Scientist: The target is the mycobacterial lipoprotein LppE. Its site is a face of beta strands bordered by loops, and a 64-residue minibinder lays two helices across it.

Target: MSNRVGLVAAAALVISSSAACSSEALAERAAGTLPPGSAQVAIDGNTRPVMQSVRCAPPERHLSTISAGNDASGLTVMVSNAGKLTVEFVRIRNLDGFSGDYNQGLAGNDATVVLNDSTYQIAGVAVGYGSKSPEPTKTPFTIKVSC

Starting binder: NQLEKYIDEKLELAIDLIKRNIDYFLKNNPEPSEEEIEDLLKKIIYIIIKTILRIIKMIKIYYQ

This is the structural model for those sequences.
Amino acid sequence: MSNRVGLVAAAALVISSSAACSSEALAERAAGTLPPGSAQVAIDGNTRPVMQSVRCAPPERHLSTISAGNDASGLTVMVSNAGKLTVEFVRIRNLDGFSGDYNQGLAGNDATVVLNDSTYQIAGVAVGYGSKSPEPTKTPFTIKVSC
Amino acid sequence: NQLEKYIDEKLELAIDLIKRNIDYFLKNNPEPSEEEIEDLLKKIIYIIIKTILRIIKMIKIYYQ
């Protein structure tokens, strides 16, 4: 029985492979969250780079305002948790030339919001407008933002 | 406060939407009929009413 050293070496290689699988499972469970102070927007299926200029106003009763970017180029979101978590409005200002709004109560398509850990995950359809045409668009968007 | 911001943004959004509806209507209806004008007015009134009702609901919730 002189082959016992070879079996130990094979067992060590298997253990190393198992560790790699565990890392993928942990990464999958972290999917959909962002570090505090960051936001990521997708407009019409086009995901933009992560933004680091997030401002979250102190919660007041059930209202929370979240802003990213600046007045010229950015976004503002207000959410309410008076009952279930809802998106009250989204204002998108000149993100890669896109501007558009979601206004709860005026559309038949409600935006969705989920709070996962500390990350808001918002999806909806904005009424879009451009500087070259007055014709409104219906533009899908997603926003991930963590305070 | 957050209620003031809510009211200000909801009103601004409503005004912007009304202006866009009027601009779009005028572009596509250079000589509008009475029926076309009434349809535009119904859309505008709808926007105003829904906005006011949502604001009133939020005010009630905020002060409870």

Colleague: All the structures and effects on binding here are computed predictions, not measurements. Each trial edits the binder that ranks best so far, which we call the working design.

Scientist: Binder A14 grazes target N103, while Y62 hydrogen-bonds to target E60 and R61 and rests against L63. Where do the predictions put A14S/Y62F: stronger binder, weaker binder or no change?

Colleague: No change, so the working design stays. S14 remains peripheral, and F62 lies along target residues 60 to 63. The tyrosine's bond to E60 seems dispensable.

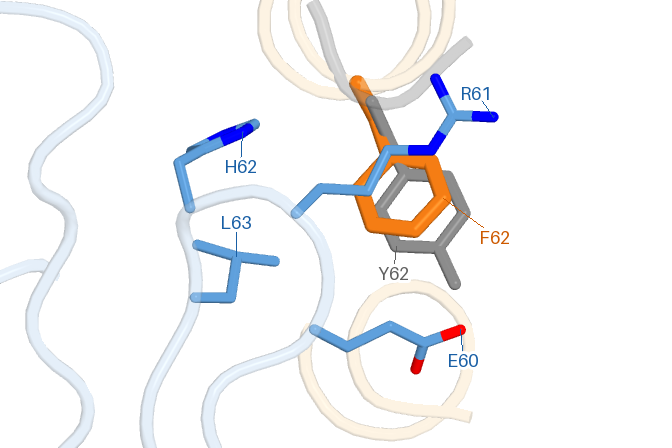
Y62F beside target E60, R61, H62 and L63, with the old side chain gray, the new one orange and target residues blue. These views use one predicted model apiece and draw its polar contacts as dashes; only those that persist from model to model count as bonds in the text.

Scientist: Does Y62K, replacing that same tyrosine, hurt predicted binding?

Colleague: Yes, badly. K62 keeps only a backbone hydrogen bond to target R61, the binder shifts, and its Y6 and K10 lose their bonds to target E88. A positive charge beside R61 may be unwelcome.

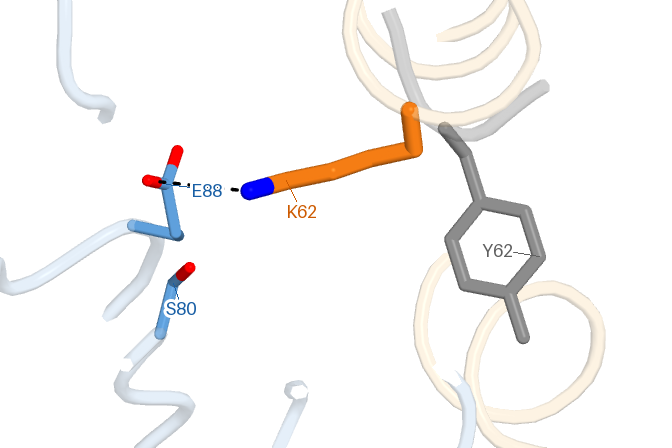
Y62K with target S80 and E88, the old binder overlaid on the new pose.

Scientist: Binder K50 leans on target L106, and Y63 just reaches target R61. Does K50L/Y63Q raise, lower or preserve modelled binding?

Colleague: It preserves it, and neither edit is kept. Both new residues meet the same partners, suggesting that L106 needs only a stretch of hydrocarbon, which lysine also supplies.

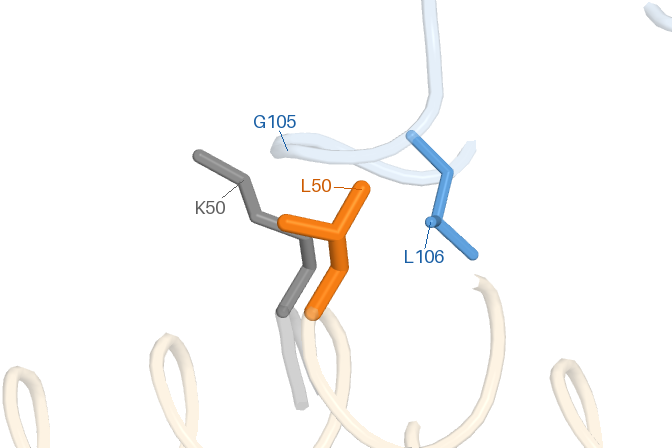
K50L beside target G105 and L106.

Scientist: Binder Y6 touches target M78 and hydrogen-bonds to E88, while E9 sits against target F89. Would Y6V/E9D be expected to bind any differently?

Colleague: Yes, far more weakly. V6 touches target M78 and F89 but misses E88. D9 gains polar contacts with target T76, R91 and R93, which apparently cannot make up for what is lost. Either edit could be responsible.

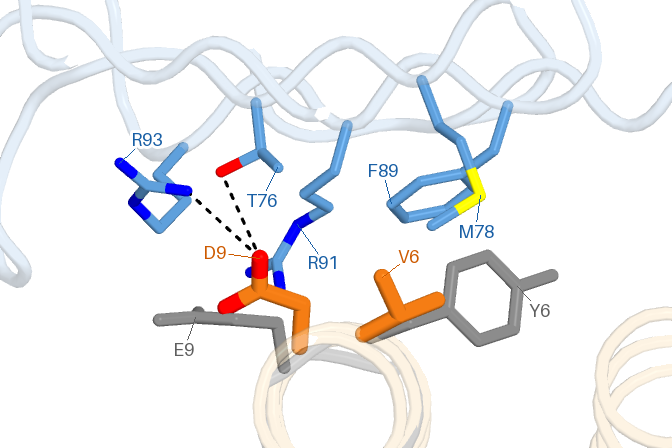
Y6V/E9D with target T76, M78, F89, R91 and R93, the old binder overlaid on the new pose.

Scientist: Back to binder Y62, against the target's E60 loop. Is Y62S predicted to be stronger, weaker or unchanged?

Colleague: Stronger, and it becomes the working design. S62 contacts only target R61, but binder Y6, M58 and I61 gain contacts with target L63, S80 and A82, respectively. A small, neutral side chain probably lets the helices settle closer.

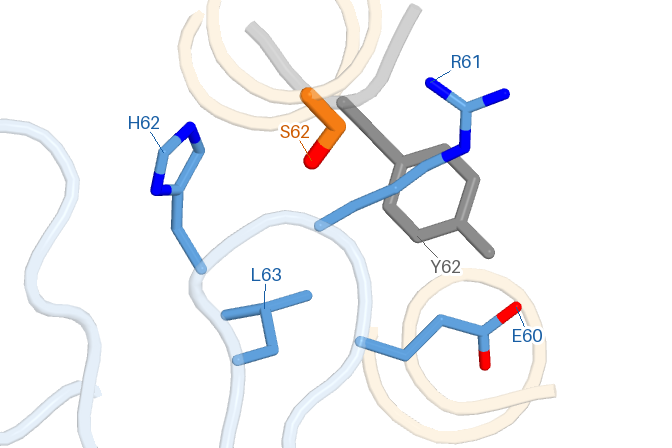
Y62S beside target E60, R61, H62 and L63.

Scientist: Binder R54 forms a salt bridge with target E88 and lies against Q104. Does R54W hurt computed binding?

Colleague: Yes, severely. The variant cannot be placed reliably, so its contacts are unknown. Losing the charge pair, adding a bulky ring, or both could explain it.

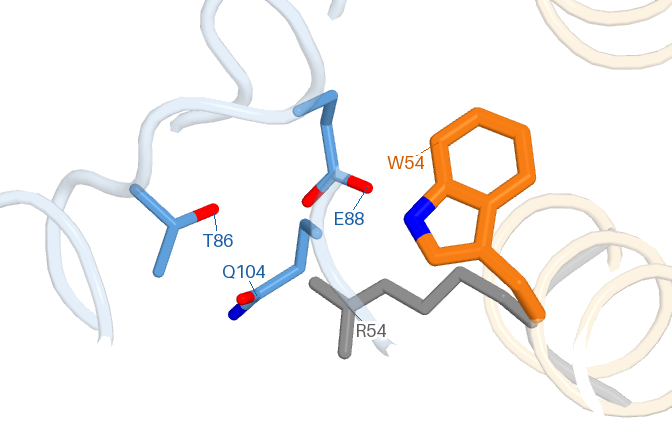
R54W overlaid on the earlier design's pose, with target T86, E88 and Q104.

Scientist: Binder E9 touches target F89, and Y24 touches target E135. Is E9I/Y24P predicted to raise, lower or preserve binding?

Colleague: To preserve it, so we keep neither. I9 still meets target F89, and P24 meets P136. Proline usually disrupts helices, but here contacts gained and lost elsewhere may balance out.

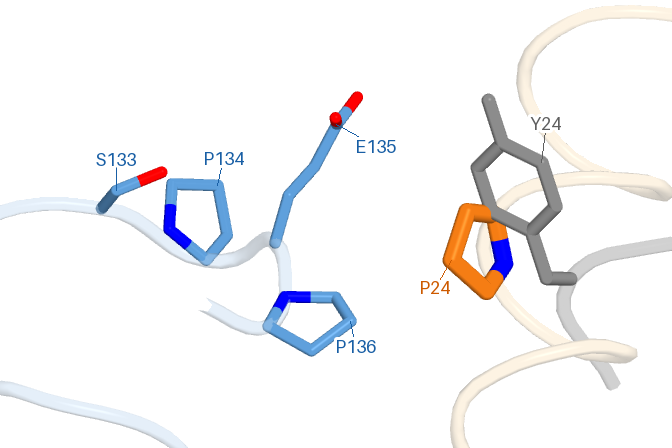
Y24P beside target S133, P134, E135 and P136.

Scientist: Binder Q2 hydrogen-bonds to target E60 and T65, and R20 rests on target Y129. Would Q2T/R20M bind any differently in the predictions?

Colleague: Yes, more strongly, and both edits carry forward. T2 trades the T65 bonds for another to E60, while M20 spreads across target V127, Y129 and P136. Methionine plausibly suits that nonpolar patch, though this trial cannot separate the edits.

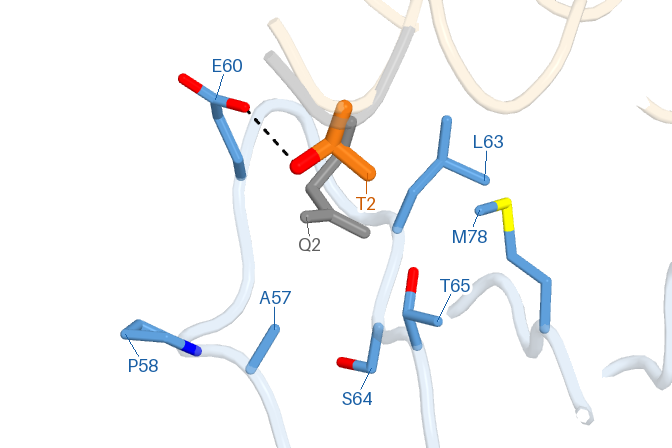
Q2T with nearby target residues including E60, L63 and T65.

Scientist: With binder M20 on that patch, does M20Q hurt predicted binding?

Colleague: Yes, it does. Q20 touches only target Y129, and binder Y24 loses target P136. Glutamine is similar in length but polar, so methionine's hydrophobicity probably matters.

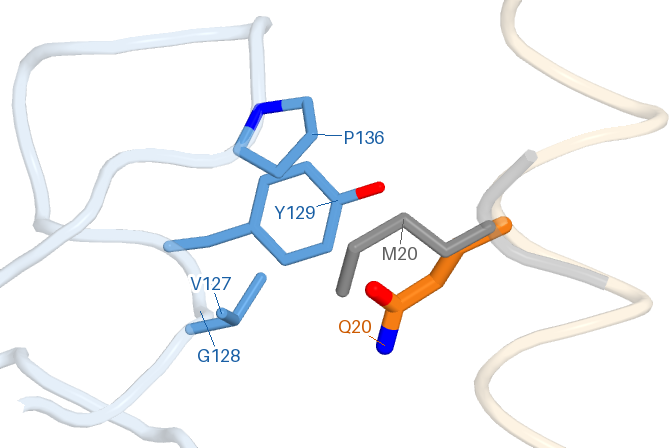
M20Q beside target V127, G128, Y129 and P136.

Scientist: Binder L13 nestles among target F89, R91, D101 and N103, and I61 touches target A82. Does L13Y/I61Q raise, lower or preserve expected binding?

Colleague: It lowers it sharply. Q61 still touches A82, but Y13 leaves F89 and R91 and reaches target L106. The ring may fit leucine's space poorly, although I61Q could contribute.

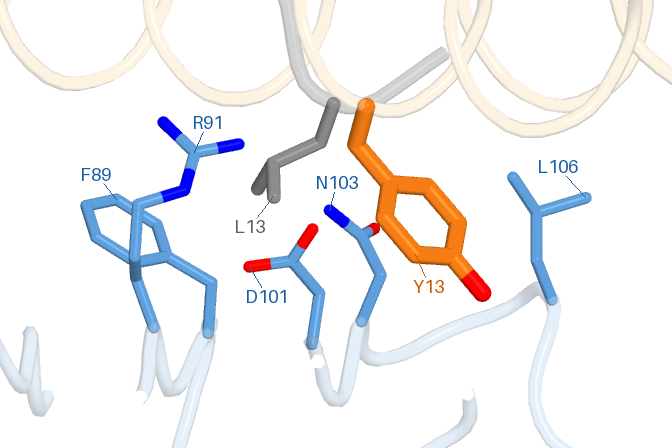
L13Y among target F89, R91, D101, N103 and L106.

Scientist: Binder D16 forms a salt bridge with target R91 but sits near the target's negative D101. Would D16L alter modelled binding?

Colleague: Yes, it weakens it. L16 scarcely reaches either residue, and binder M20 and Y24 lose target P136. The salt bridge seems worth the nearby repulsion.

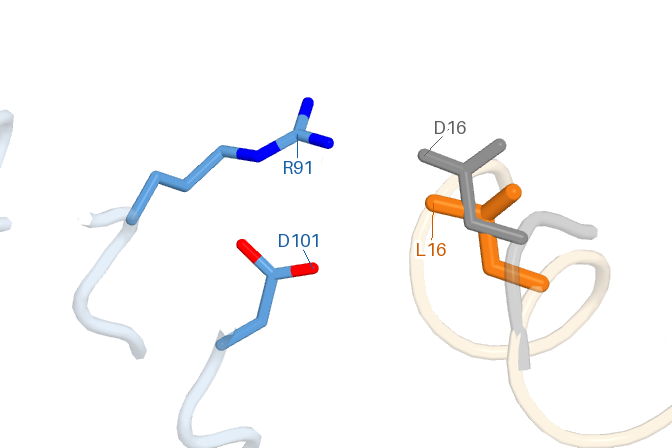
D16L beside target R91 and D101.

Scientist: T2D/D16G changes that aspartate along with binder T2, which hydrogen-bonds to target E60. Is the prediction stronger, weaker or no change?

Colleague: Much weaker. D2 puts a negative charge beside E60, and G16 has no stable target contact. Repulsion, the lost salt bridge and glycine's tendency to loosen helices could all play a part.

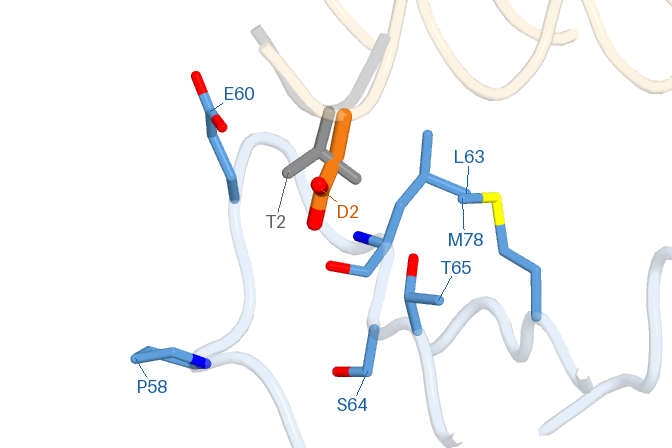
T2D with nearby target residues including E60, L63 and T65.

Scientist: Binder T2 also touches target L63, and S62 touches target R61. Does T2I/S62V hurt computed binding?

Colleague: No, it is essentially unchanged, and the working design stands. I2 loses the hydrogen bonds but lies against target E60, R61 and L63, which may compensate. V62, still fairly small, keeps R61.

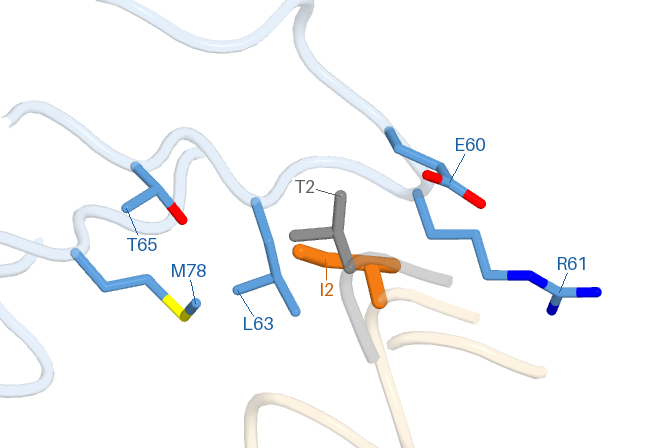
T2I beside target E60, R61, L63, T65 and M78.

Scientist: Take binder T2 again, plus E9, which now touches target F89 and pairs with R91. Does T2Q/E9F raise, lower or preserve predicted binding?

Colleague: It raises it, giving a new working design. Q2, the starting residue, regains its bonds to target T65, and F9 covers target T76 and F89. An aromatic ring may suit that surface, but neither edit can take the credit alone.

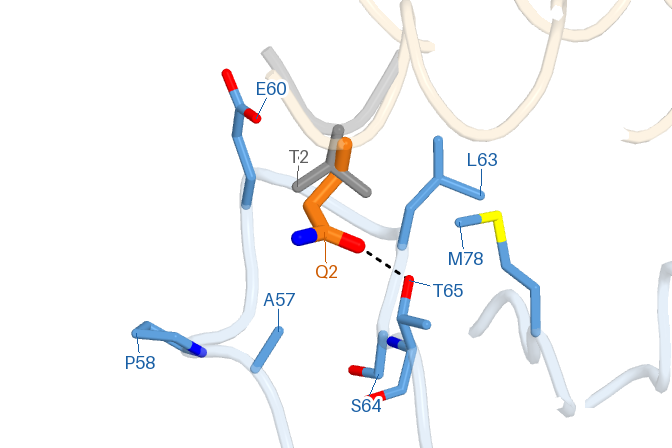
T2Q with nearby target residues including E60, L63 and T65.

Scientist: Binder Q2 now bonds to target T65, and L13 still sits among target F89, R91, D101 and N103. Would Q2R/L13T be expected to bind differently?

Colleague: Yes, far more weakly. R2 exchanges T65 for the target backbone at P58 and L63. T13 hydrogen-bonds to N103 but loses F89 and R91. Either loss might outweigh the new bonds.

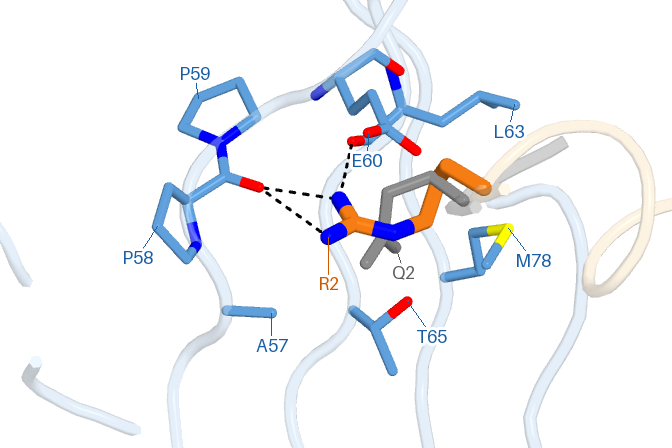
Q2R with nearby target residues including P58, E60, L63 and T65.

Scientist: E12D/L13V shortens both that leucine and binder E12, a salt-bridge partner of target R91. Is modelled binding stronger, weaker or unchanged?

Colleague: Much weaker. D12 hardly reaches R91, and V13 keeps only target D101 and N103. Each edit preserves chemical character, so reach probably matters, though both new residues also favor helices less.

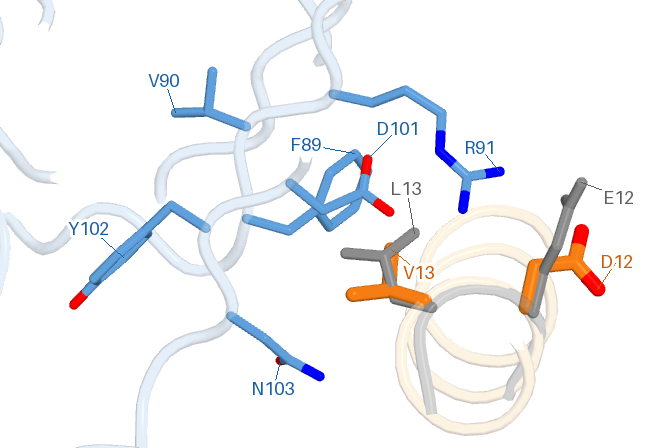
E12D/L13V with nearby target residues including F89, R91, D101 and N103.

Scientist: Which design ranks best overall?

Colleague: The one carrying E9F/R20M/Y62S relative to the start. It is predicted to bind far better than the starting binder, with a confidently modelled interface.

Final binder: NQLEKYIDFKLELAIDLIKMNIDYFLKNNPEPSEEEIEDLLKKIIYIIIKTILRIIKMIKISYQ

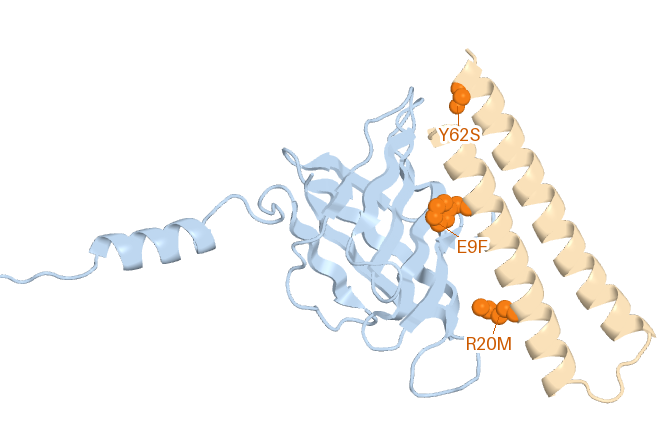
The final complex, with the target pale blue, the binder pale orange and side chains that differ from the start as orange spheres.

Scientist: So what does this target want from a binder?

Colleague: On the first helix, the predictions favor leucine at 13 against target F89, with acidic E12 and D16 pairing with target R91. They favor hydrophobic M20 on the target's V127, Y129 and P136 patch, aromatic F9 beside target F89, and Q2 bonding to target T65. Binder Y6, K10 and the second helix's positive R54 converge on target E88, and a small, neutral serine does best at binder position 62. The evidence for positions 2, 6, 9, 12 and 13 comes only from paired edits, and K10 is never varied.

The predictions disfavor lysine at 62, tryptophan at 54, glutamine at 20 and removing the acid at 16. Less certainly, they argue against a charge at 2, shorter side chains at 6 and 12, and anything much bulkier or shorter than leucine at 13.